# Fitting an antibody to the FAD-binding domain of cytochrome b5 reductase 2

An isoleucine sits on a strand of the target, immediately ahead of a run of charged residues, so that greasy and polar chemistry lie side by side. The target is the FAD-binding FR-type domain of NADH-cytochrome b5 reductase 2 from zebrafish (Danio rerio), and the binder is an antibody Fv of 223 residues.

Target sequence: SVKYPLPLIEKEEINHDTKRFRFGLPSSSHVLGLPIGQHIYLSAKVNGSLVVRAYTPVSSDQDQGYVDLVVKVYYKNTHPSYPDGGKMSQYLDNMKIGDTIDFRGPNGLLVYN

Starting design: VH: QVQLQESGPGLVKPSETLSLTCTVSGFSVSRADWHWVRQAPGKGLEWLGVIHKDGSTDYNTPFTSRLTISVDTSKNQFSLKLSSVTAADTAVYYCAREKNAYFDHWGQGTLVTVSS VL: EIVLTQSPDFQSVTPKEKVTITCRASQSIILQLHWYQQKPDQSPKLLIKHAYLLASGIPSRFSGSGSGTDFTLTINSLEAEDAATYYCQQSTETSTTFGQGTKLEIK

The predicted pose of the binder on its target:
């Protein structure tokens, strides 16, 4: 399947450990095109190892030009079952505005209208 | 509702230090990056510098030797000091909040005139 | 250092016309270009964020486009209250740059 490097354009705190991450699509006329009941996958290298994680966006195809994820950030040393925290959620939290991350999904992801 | 208001003297003598304060209400000064921007009469916007959430600062190159930006969390304020001013420093000074690399809130601006 | 160059510097315009203002970045800034409107004796006001996303409360006659180095602000049917100076802006982690401004006056 095709990878789409999309830029982080907004990061918004919802509460103390949960944030909305907004990624820009290639234009204002693009929508994500994700079928109901399916996920996108994010991939990034964390400490030299590939990390891949599935997410269901909170935005829809009515939200042209962007896609939103709401993510709970699992910080290190805050949960006994995850002493090192969540690799992808911490990676997302450390992204700067303008940094890209690879999106992957089913065939036909990113639809031009 | 987030509001920003600049305050300080409107007249400063040449060679002295221009000192301004931005009072922030409706939002904690410790939770954002804060900027100073000025505009000389009839001219465009000129970025001066930023104080980041972590207390570090970055200044526009022409001002690095003269500019200090600081924060006072107990008063929910941040401040600008510009030393050794000349008539070229006459401008309207704005404070602004950065959100996602753009400025979503601006103060009303305060005119500072540098004159004998 | 990233330089933003706007065009034109000044434009005299008639109400209801379509108006186009451009901003060129000296190197790619992907989508990180923002537009502001400044009316006389007022603070700048955010119009468009991230090249094409309308800021809250901004009328739909304003739109933005572009990516990389070439960006455009469009006013699709100019109204008299749109007489103002328009600025493009970008920020890195350590610096912020504004374009030199484009002044629109009503003819």

Every structure and binding outcome here comes from computation, and nothing has been measured. Binder residues carry H: for the heavy chain or L: for the light chain, and target residues have no prefix. Numbering runs sequentially along each chain and follows no antibody scheme.

In the starting design, H:Arg31 and H:Lys99 form salt bridges with Glu13 and Glu12, while L:Lys49 and L:Glu93 pair with Glu10 and Lys96. The light-chain loops CDR-L1 and CDR-L2 cover Pro7, the isoleucine Ile9 and the neighbouring target loops. This design is the first running best, and each new design is built on the running best and compared with it.

## The strand from Pro7 to Glu13 and its surroundings

Design 1. What happens when L:His50Ile puts an aliphatic side chain in CDR-L2?

Prediction: A large predicted loss. L:His50 rests against Ile9 and hydrogen-bonds to its backbone, whereas the mutant cannot be placed on the target with confidence. Isoleucine might seem a natural partner for another isoleucine, but its side chain cannot form a hydrogen bond. That bond probably helps fix the loop against the strand.

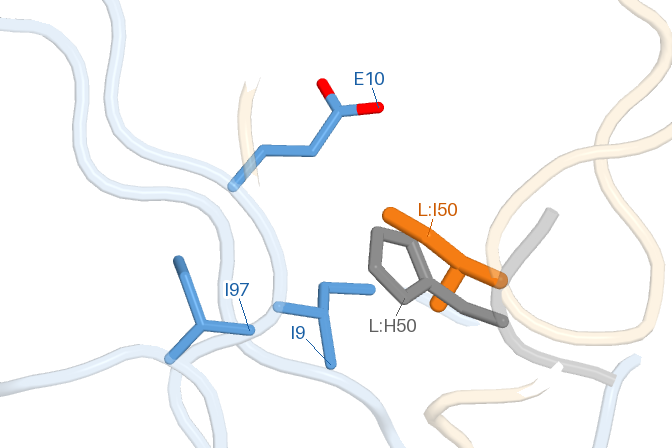
L:His50Ile is shown with Ile9, Glu10 and Ile97, with the old side chain in gray, the new one in orange and target residues in blue. Only one of the repeated predictions is pictured each time, with dashes for its possible hydrogen bonds; some don't hold up in repeat predictions, and the text doesn't count them.

Design 2. How does L:Ile30Trp in CDR-L1 fare together with L:His50Met?

Prediction: The pair brings a large predicted loss. The original residues touch Pro7 and Ile9, respectively, and without them no reliable binding arrangement emerges. Methionine, like isoleucine, cannot reproduce histidine's hydrogen bond, and tryptophan may be too bulky beside Pro7. Either mutation could be responsible.

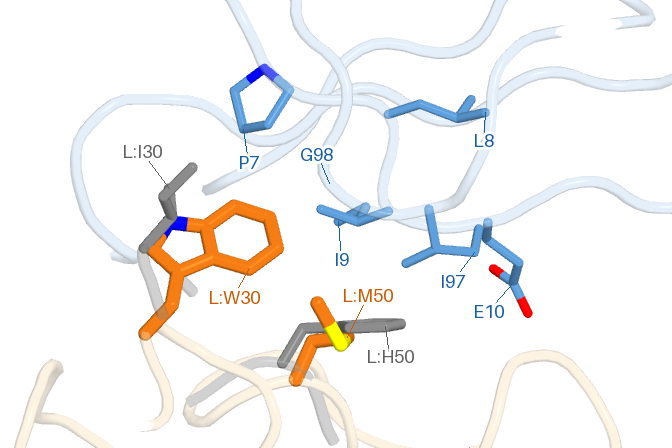
L:Ile30Trp and L:His50Met appear with Pro7, Leu8, Ile9, Glu10, Ile97 and Gly98.

Design 3. What follows from combining L:Ile30Phe with L:Leu53Asp in CDR-L2?

Prediction: The predicted loss is large. Before the change, L:Ile30 lies against Pro7, and L:Leu53 just grazes Ile9, Gln64 and Tyr66. Afterwards the binder's position is uncertain. Aspartate would bring a charge to a partly hydrophobic patch near the acidic Glu10, a plausible cost, although its effect cannot be separated from that of the phenylalanine.

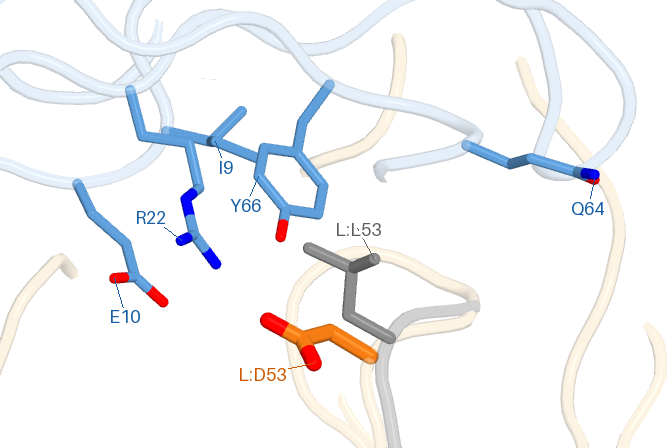
L:Leu53Asp is shown among Ile9, Glu10, Arg22, Gln64 and Tyr66.

Design 4. What does a positive charge at that position, L:Leu53Arg, do alone?

Prediction: It causes a large predicted loss. Leucine's light touch on Ile9, Gln64 and Tyr66 gives way to a complex too uncertain to interpret. Arginine may be costly to strip of water here, and the target's Arg22 could repel it. A position with little contact can evidently still restrict which side chains fit.

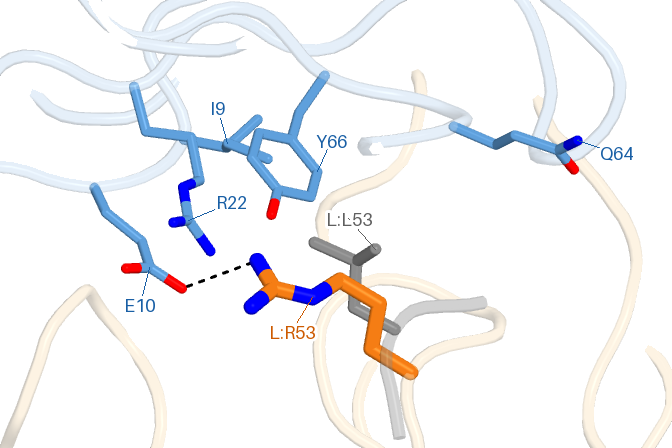
L:Leu53Arg is drawn with Ile9, Glu10, Arg22, Gln64 and Tyr66.

Design 5. What is the effect of H:Asn100Ile in CDR-H3 together with L:Ile30His?

Prediction: Together they give a large predicted loss. H:Asn100 lies against Glu10 and hydrogen-bonds to the backbone of Lys11, while L:Ile30 covers Pro7. The double mutant has no dependable fit. One mutation removes the amide that grips the backbone, and the other makes a hydrophobic contact more polar, so both may contribute.

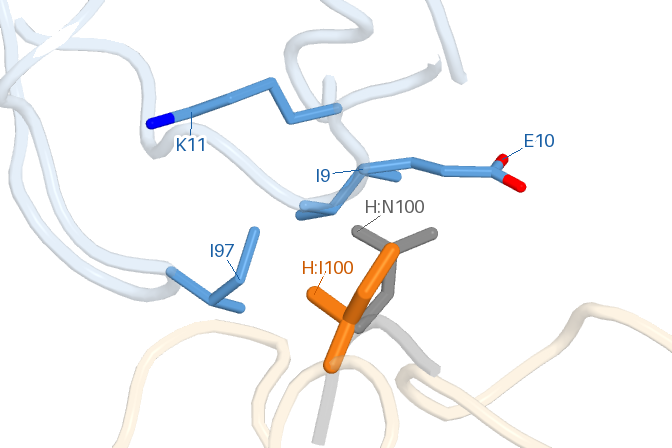
H:Asn100Ile appears beside Ile9, Glu10, Lys11 and Ile97.

Design 6. Does shortening a CDR-L1 side chain with L:Ile29Val change anything?

Prediction: Predicted binding stays about level. Neither residue makes a lasting contact with the target, and valine keeps the branched, hydrophobic character of isoleucine. The mutation is not carried forward, so the starting design remains the running best.

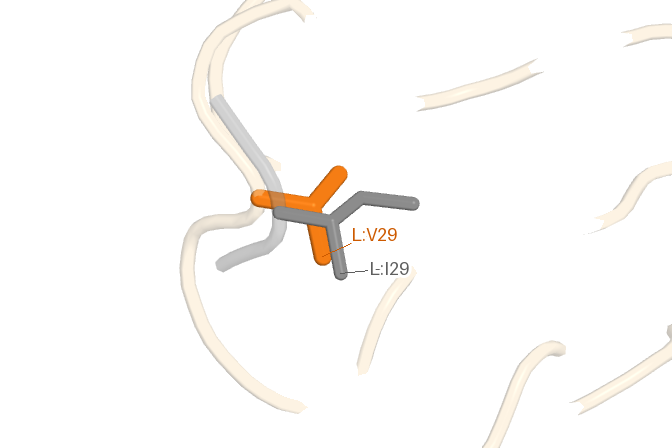
L:Ile29Val is shown with no target residue near enough to draw.

## The loops at Ser27 and Gly65

Design 7. What happens when L:Tyr52Phe removes a hydroxyl group from CDR-L2?

Prediction: A predicted gain, and this design becomes the running best. Tyrosine hydrogen-bonds to the backbones of Leu25 and Gly65 while its ring lies over Ser27, Ser28 and Gly65. Phenylalanine keeps that packing and gives up the bonds.

The contacts alone do not explain the gain. A hydroxyl must shed water to enter an interface, and its bonds here may not repay that cost.

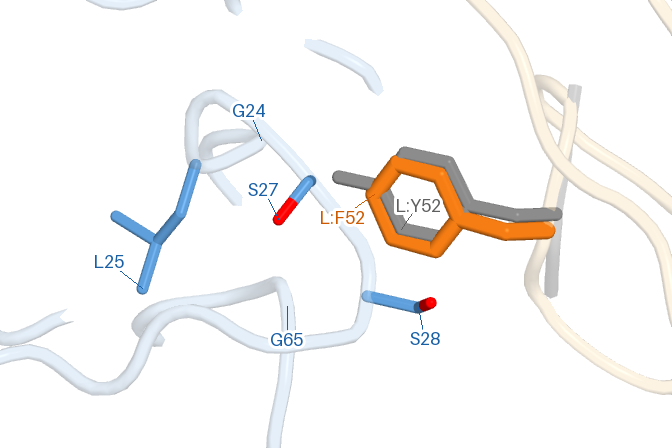
L:Tyr52Phe is drawn with Gly24, Leu25, Ser27, Ser28 and Gly65.

Design 8. How do these loops receive L:Phe52Arg?

Prediction: The result is a large predicted loss. The ring that covers Ser27, Ser28 and Gly65 is gone, and no convincing complex is found. Although arginine could bond to serines and backbone carbonyls, it is flexible and charged. This surface of small residues seems to prefer a rigid, neutral ring.

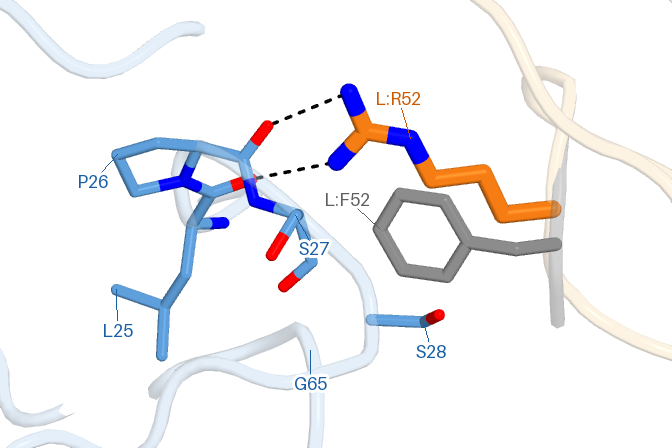
L:Phe52Arg appears with Leu25, Pro26, Ser27, Ser28 and Gly65.

## CDR-L1 between Pro7 and Ile97

Design 9. What comes of enlarging a hydrophobic side chain with L:Leu31Phe?

Prediction: A large predicted loss follows. In the running best, leucine sits against Pro7 and Gly24. Phenylalanine keeps those partners and also reaches Ile9, so the contacts do not account for the result. The wider, stiffer ring may strain the fit of neighbouring residues.

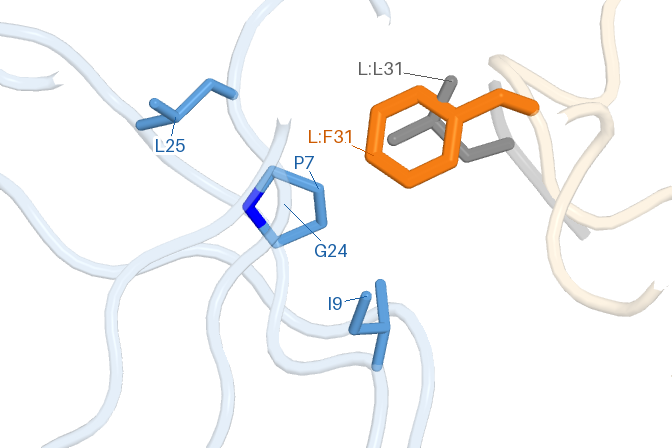
L:Leu31Phe is shown beside Pro7, Ile9, Gly24 and Leu25.

Design 10. What comes of shrinking the same side chain with L:Leu31Val?

Prediction: This is a predicted loss, though a smaller one than with phenylalanine. Valine only brushes Pro7 and Ile9, giving up leucine's packing against Pro7 and Gly24. Taken together, the two variants suggest a space that selects for size and shape, with valine too short and phenylalanine too broad.

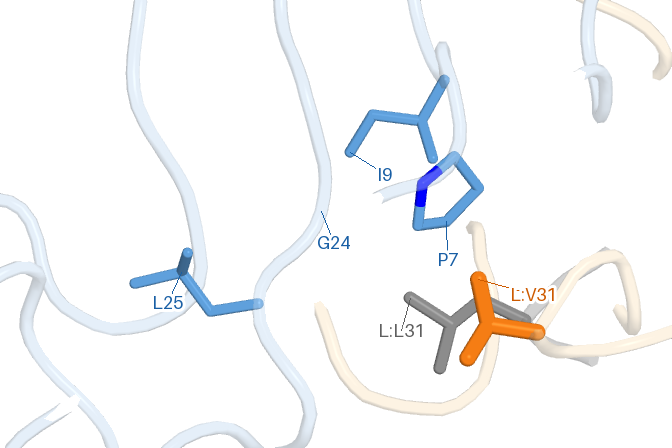
L:Leu31Val is drawn beside Pro7, Ile9, Gly24 and Leu25.

Design 11. How does the next position respond to L:Gln32Leu?

Prediction: It yields a predicted gain, and the mutation joins L:Tyr52Phe in the running best. Glutamine lies against Gly98, whereas leucine settles against Ile97. Exchanging an amide for a hydrocarbon probably helps because it covers a hydrophobic target side chain without taking a polar group out of water.

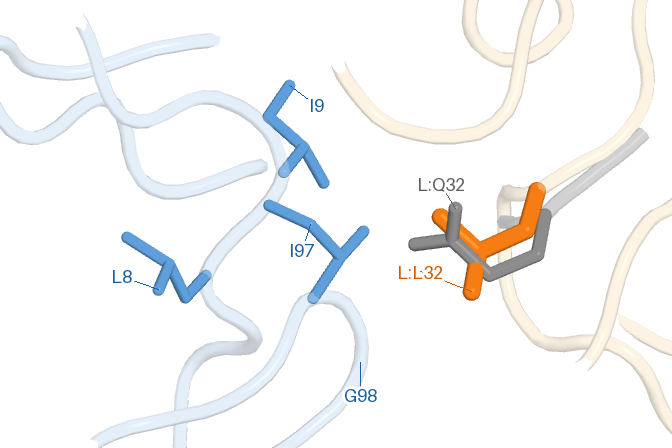
L:Gln32Leu appears with Leu8, Ile9, Ile97 and Gly98.

## The heavy-chain loops

Design 12. What does H:Gly55Glu do by adding a charge to CDR-H2?

Prediction: There is essentially no predicted change, and the mutation is not kept. Neither glycine nor glutamate holds a steady contact with the target. The added charge probably stays in water, too far from the interface to matter.

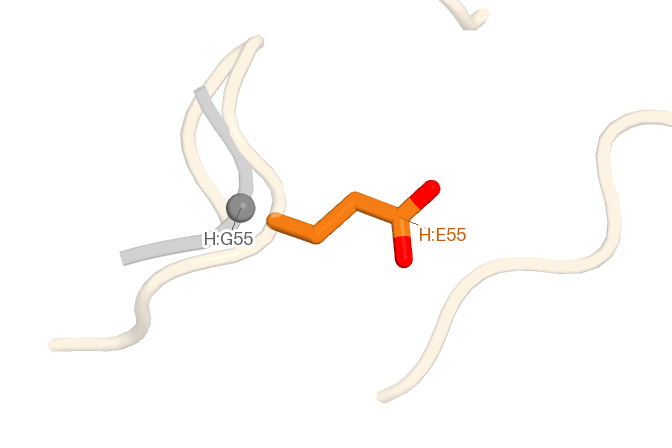
H:Gly55Glu is shown with no target residue within drawing range.

Design 13. What happens when H:Asn100Gly removes a side chain from CDR-H3?

Prediction: The design suffers a large predicted loss. In the running best, the asparagine touches Glu10 and Ile97 and hydrogen-bonds to the Lys11 backbone. With glycine, the binder has no well-defined placement. Unlike design 5, this isolates position H:100 and suggests that its side chain is an anchor, although glycine may also loosen the loop.

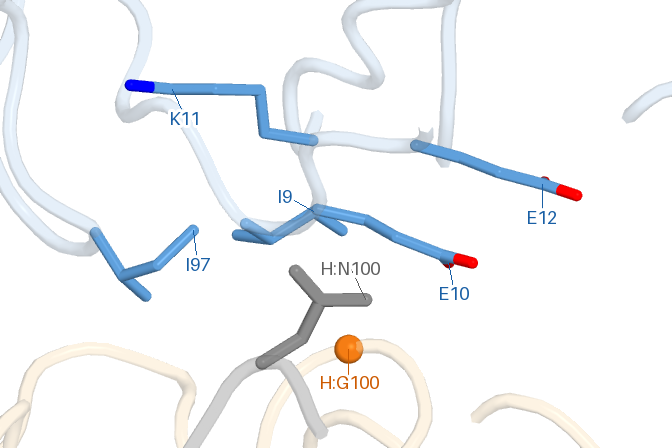
H:Asn100Gly is drawn with Ile9, Glu10, Lys11, Glu12 and Ile97.

## The patch around Tyr66

Design 14. How does L:Leu53Glu fare in CDR-L2?

Prediction: It produces a large predicted loss. Leucine, which now rests on Tyr66, is replaced by a glutamate that forms a salt bridge with Arg22 but also sits close to the like-charged Glu10. Elsewhere, L:Leu31 and L:Leu32 gain contact with Ile9, and L:Lys49 is no longer close to the positive Arg22.

These apparent benefits are not enough. Repulsion from Glu10 may contribute, but arginine also fares badly here, so the broader inference is that this position needs an uncharged, hydrophobic side chain.

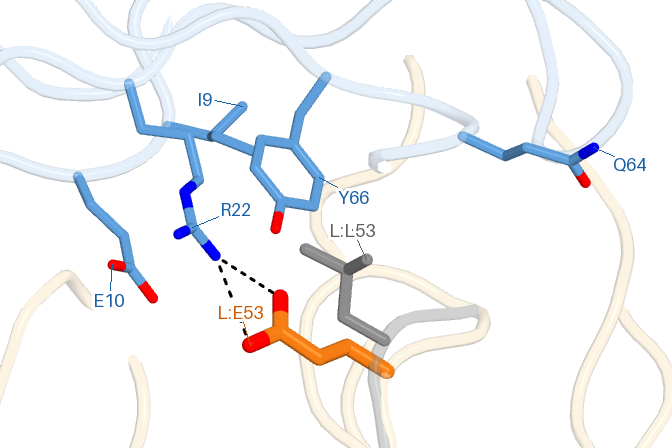
L:Leu53Glu appears among Ile9, Glu10, Arg22, Gln64 and Tyr66.

Design 15. What results from enlarging two neighbours with L:Phe52Trp and L:Leu53Phe?

Prediction: The pair delivers a predicted gain and is carried into the running best. Tryptophan covers Ser27, Ser28 and Gly65, as phenylalanine does before it. At position L:53, the new ring keeps leucine's contact with Tyr66 and extends to Ile9 and Gly65. Meanwhile, L:Leu31 trades Gly24 for Ile9, and L:His50 loses a contact with Glu10.

Broader aromatic coverage of the patch is a plausible reason for the gain, but neither mutation can be credited alone.

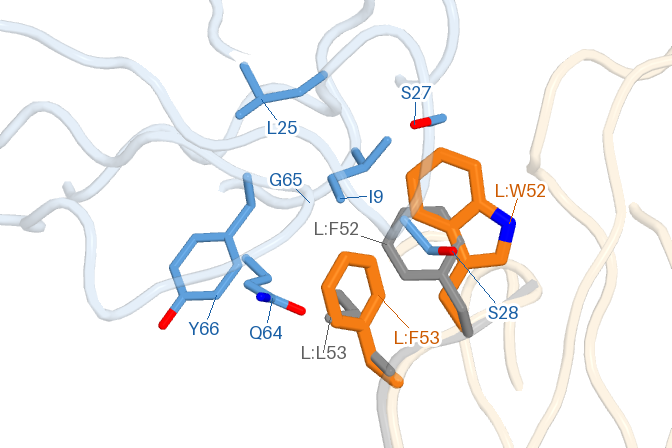
L:Phe52Trp and L:Leu53Phe are shown with Ile9, Leu25, Ser27, Ser28, Gln64, Gly65 and Tyr66.

## The whole interface

Design 15 is the best overall, with a confidently modelled interface and a large predicted gain over the start. It carries L:Gln32Leu, L:Tyr52Trp (by way of phenylalanine) and L:Leu53Phe, and its heavy chain is unchanged.

Final design: VH: QVQLQESGPGLVKPSETLSLTCTVSGFSVSRADWHWVRQAPGKGLEWLGVIHKDGSTDYNTPFTSRLTISVDTSKNQFSLKLSSVTAADTAVYYCAREKNAYFDHWGQGTLVTVSS VL: EIVLTQSPDFQSVTPKEKVTITCRASQSIILLLHWYQQKPDQSPKLLIKHAWFLASGIPSRFSGSGSGTDFTLTINSLEAEDAATYYCQQSTETSTTFGQGTKLEIK

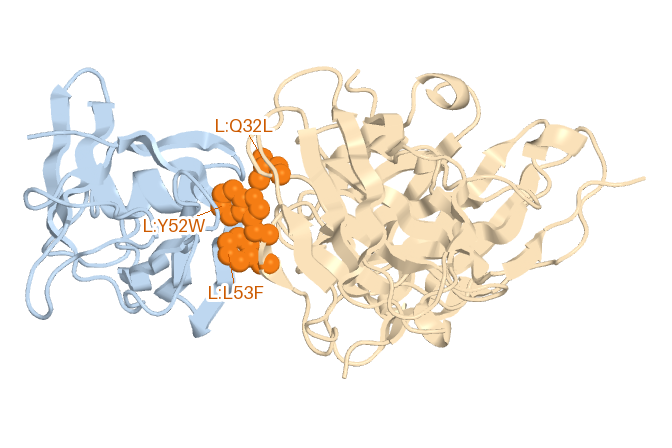
The whole final complex is shown with the target in pale blue, the binder in pale orange and the side chains that differ from the start as orange spheres.

The predictions favor a binder that holds the target's strand through polar side chains, with L:His50 bonding to the backbone of Ile9 and H:Asn100 to that of Lys11. Salt bridges surround these anchors, from H:Arg31 to Glu13, H:Lys99 to Glu12, L:Lys49 to Glu10 and L:Glu93 to Lys96. They appear in both the starting and final designs, although no mutation tests their worth.

Alongside, the predictions favor hydrophobic side chains of the right shape: leucine at L:31 near Pro7 and Ile9, leucine at L:32 against Ile97, and an aromatic ring at L:52 over Ser27, Ser28 and Gly65. The best combination tried pairs tryptophan there with phenylalanine at L:53, against Ile9 and Tyr66. Keeping L:Ile30 on Pro7 is prudent, though it is never mutated alone.

The changes to avoid are removing either backbone anchor, resizing L:Leu31, putting arginine at L:52, and placing a charge of either sign at L:53, even when a salt bridge is within reach.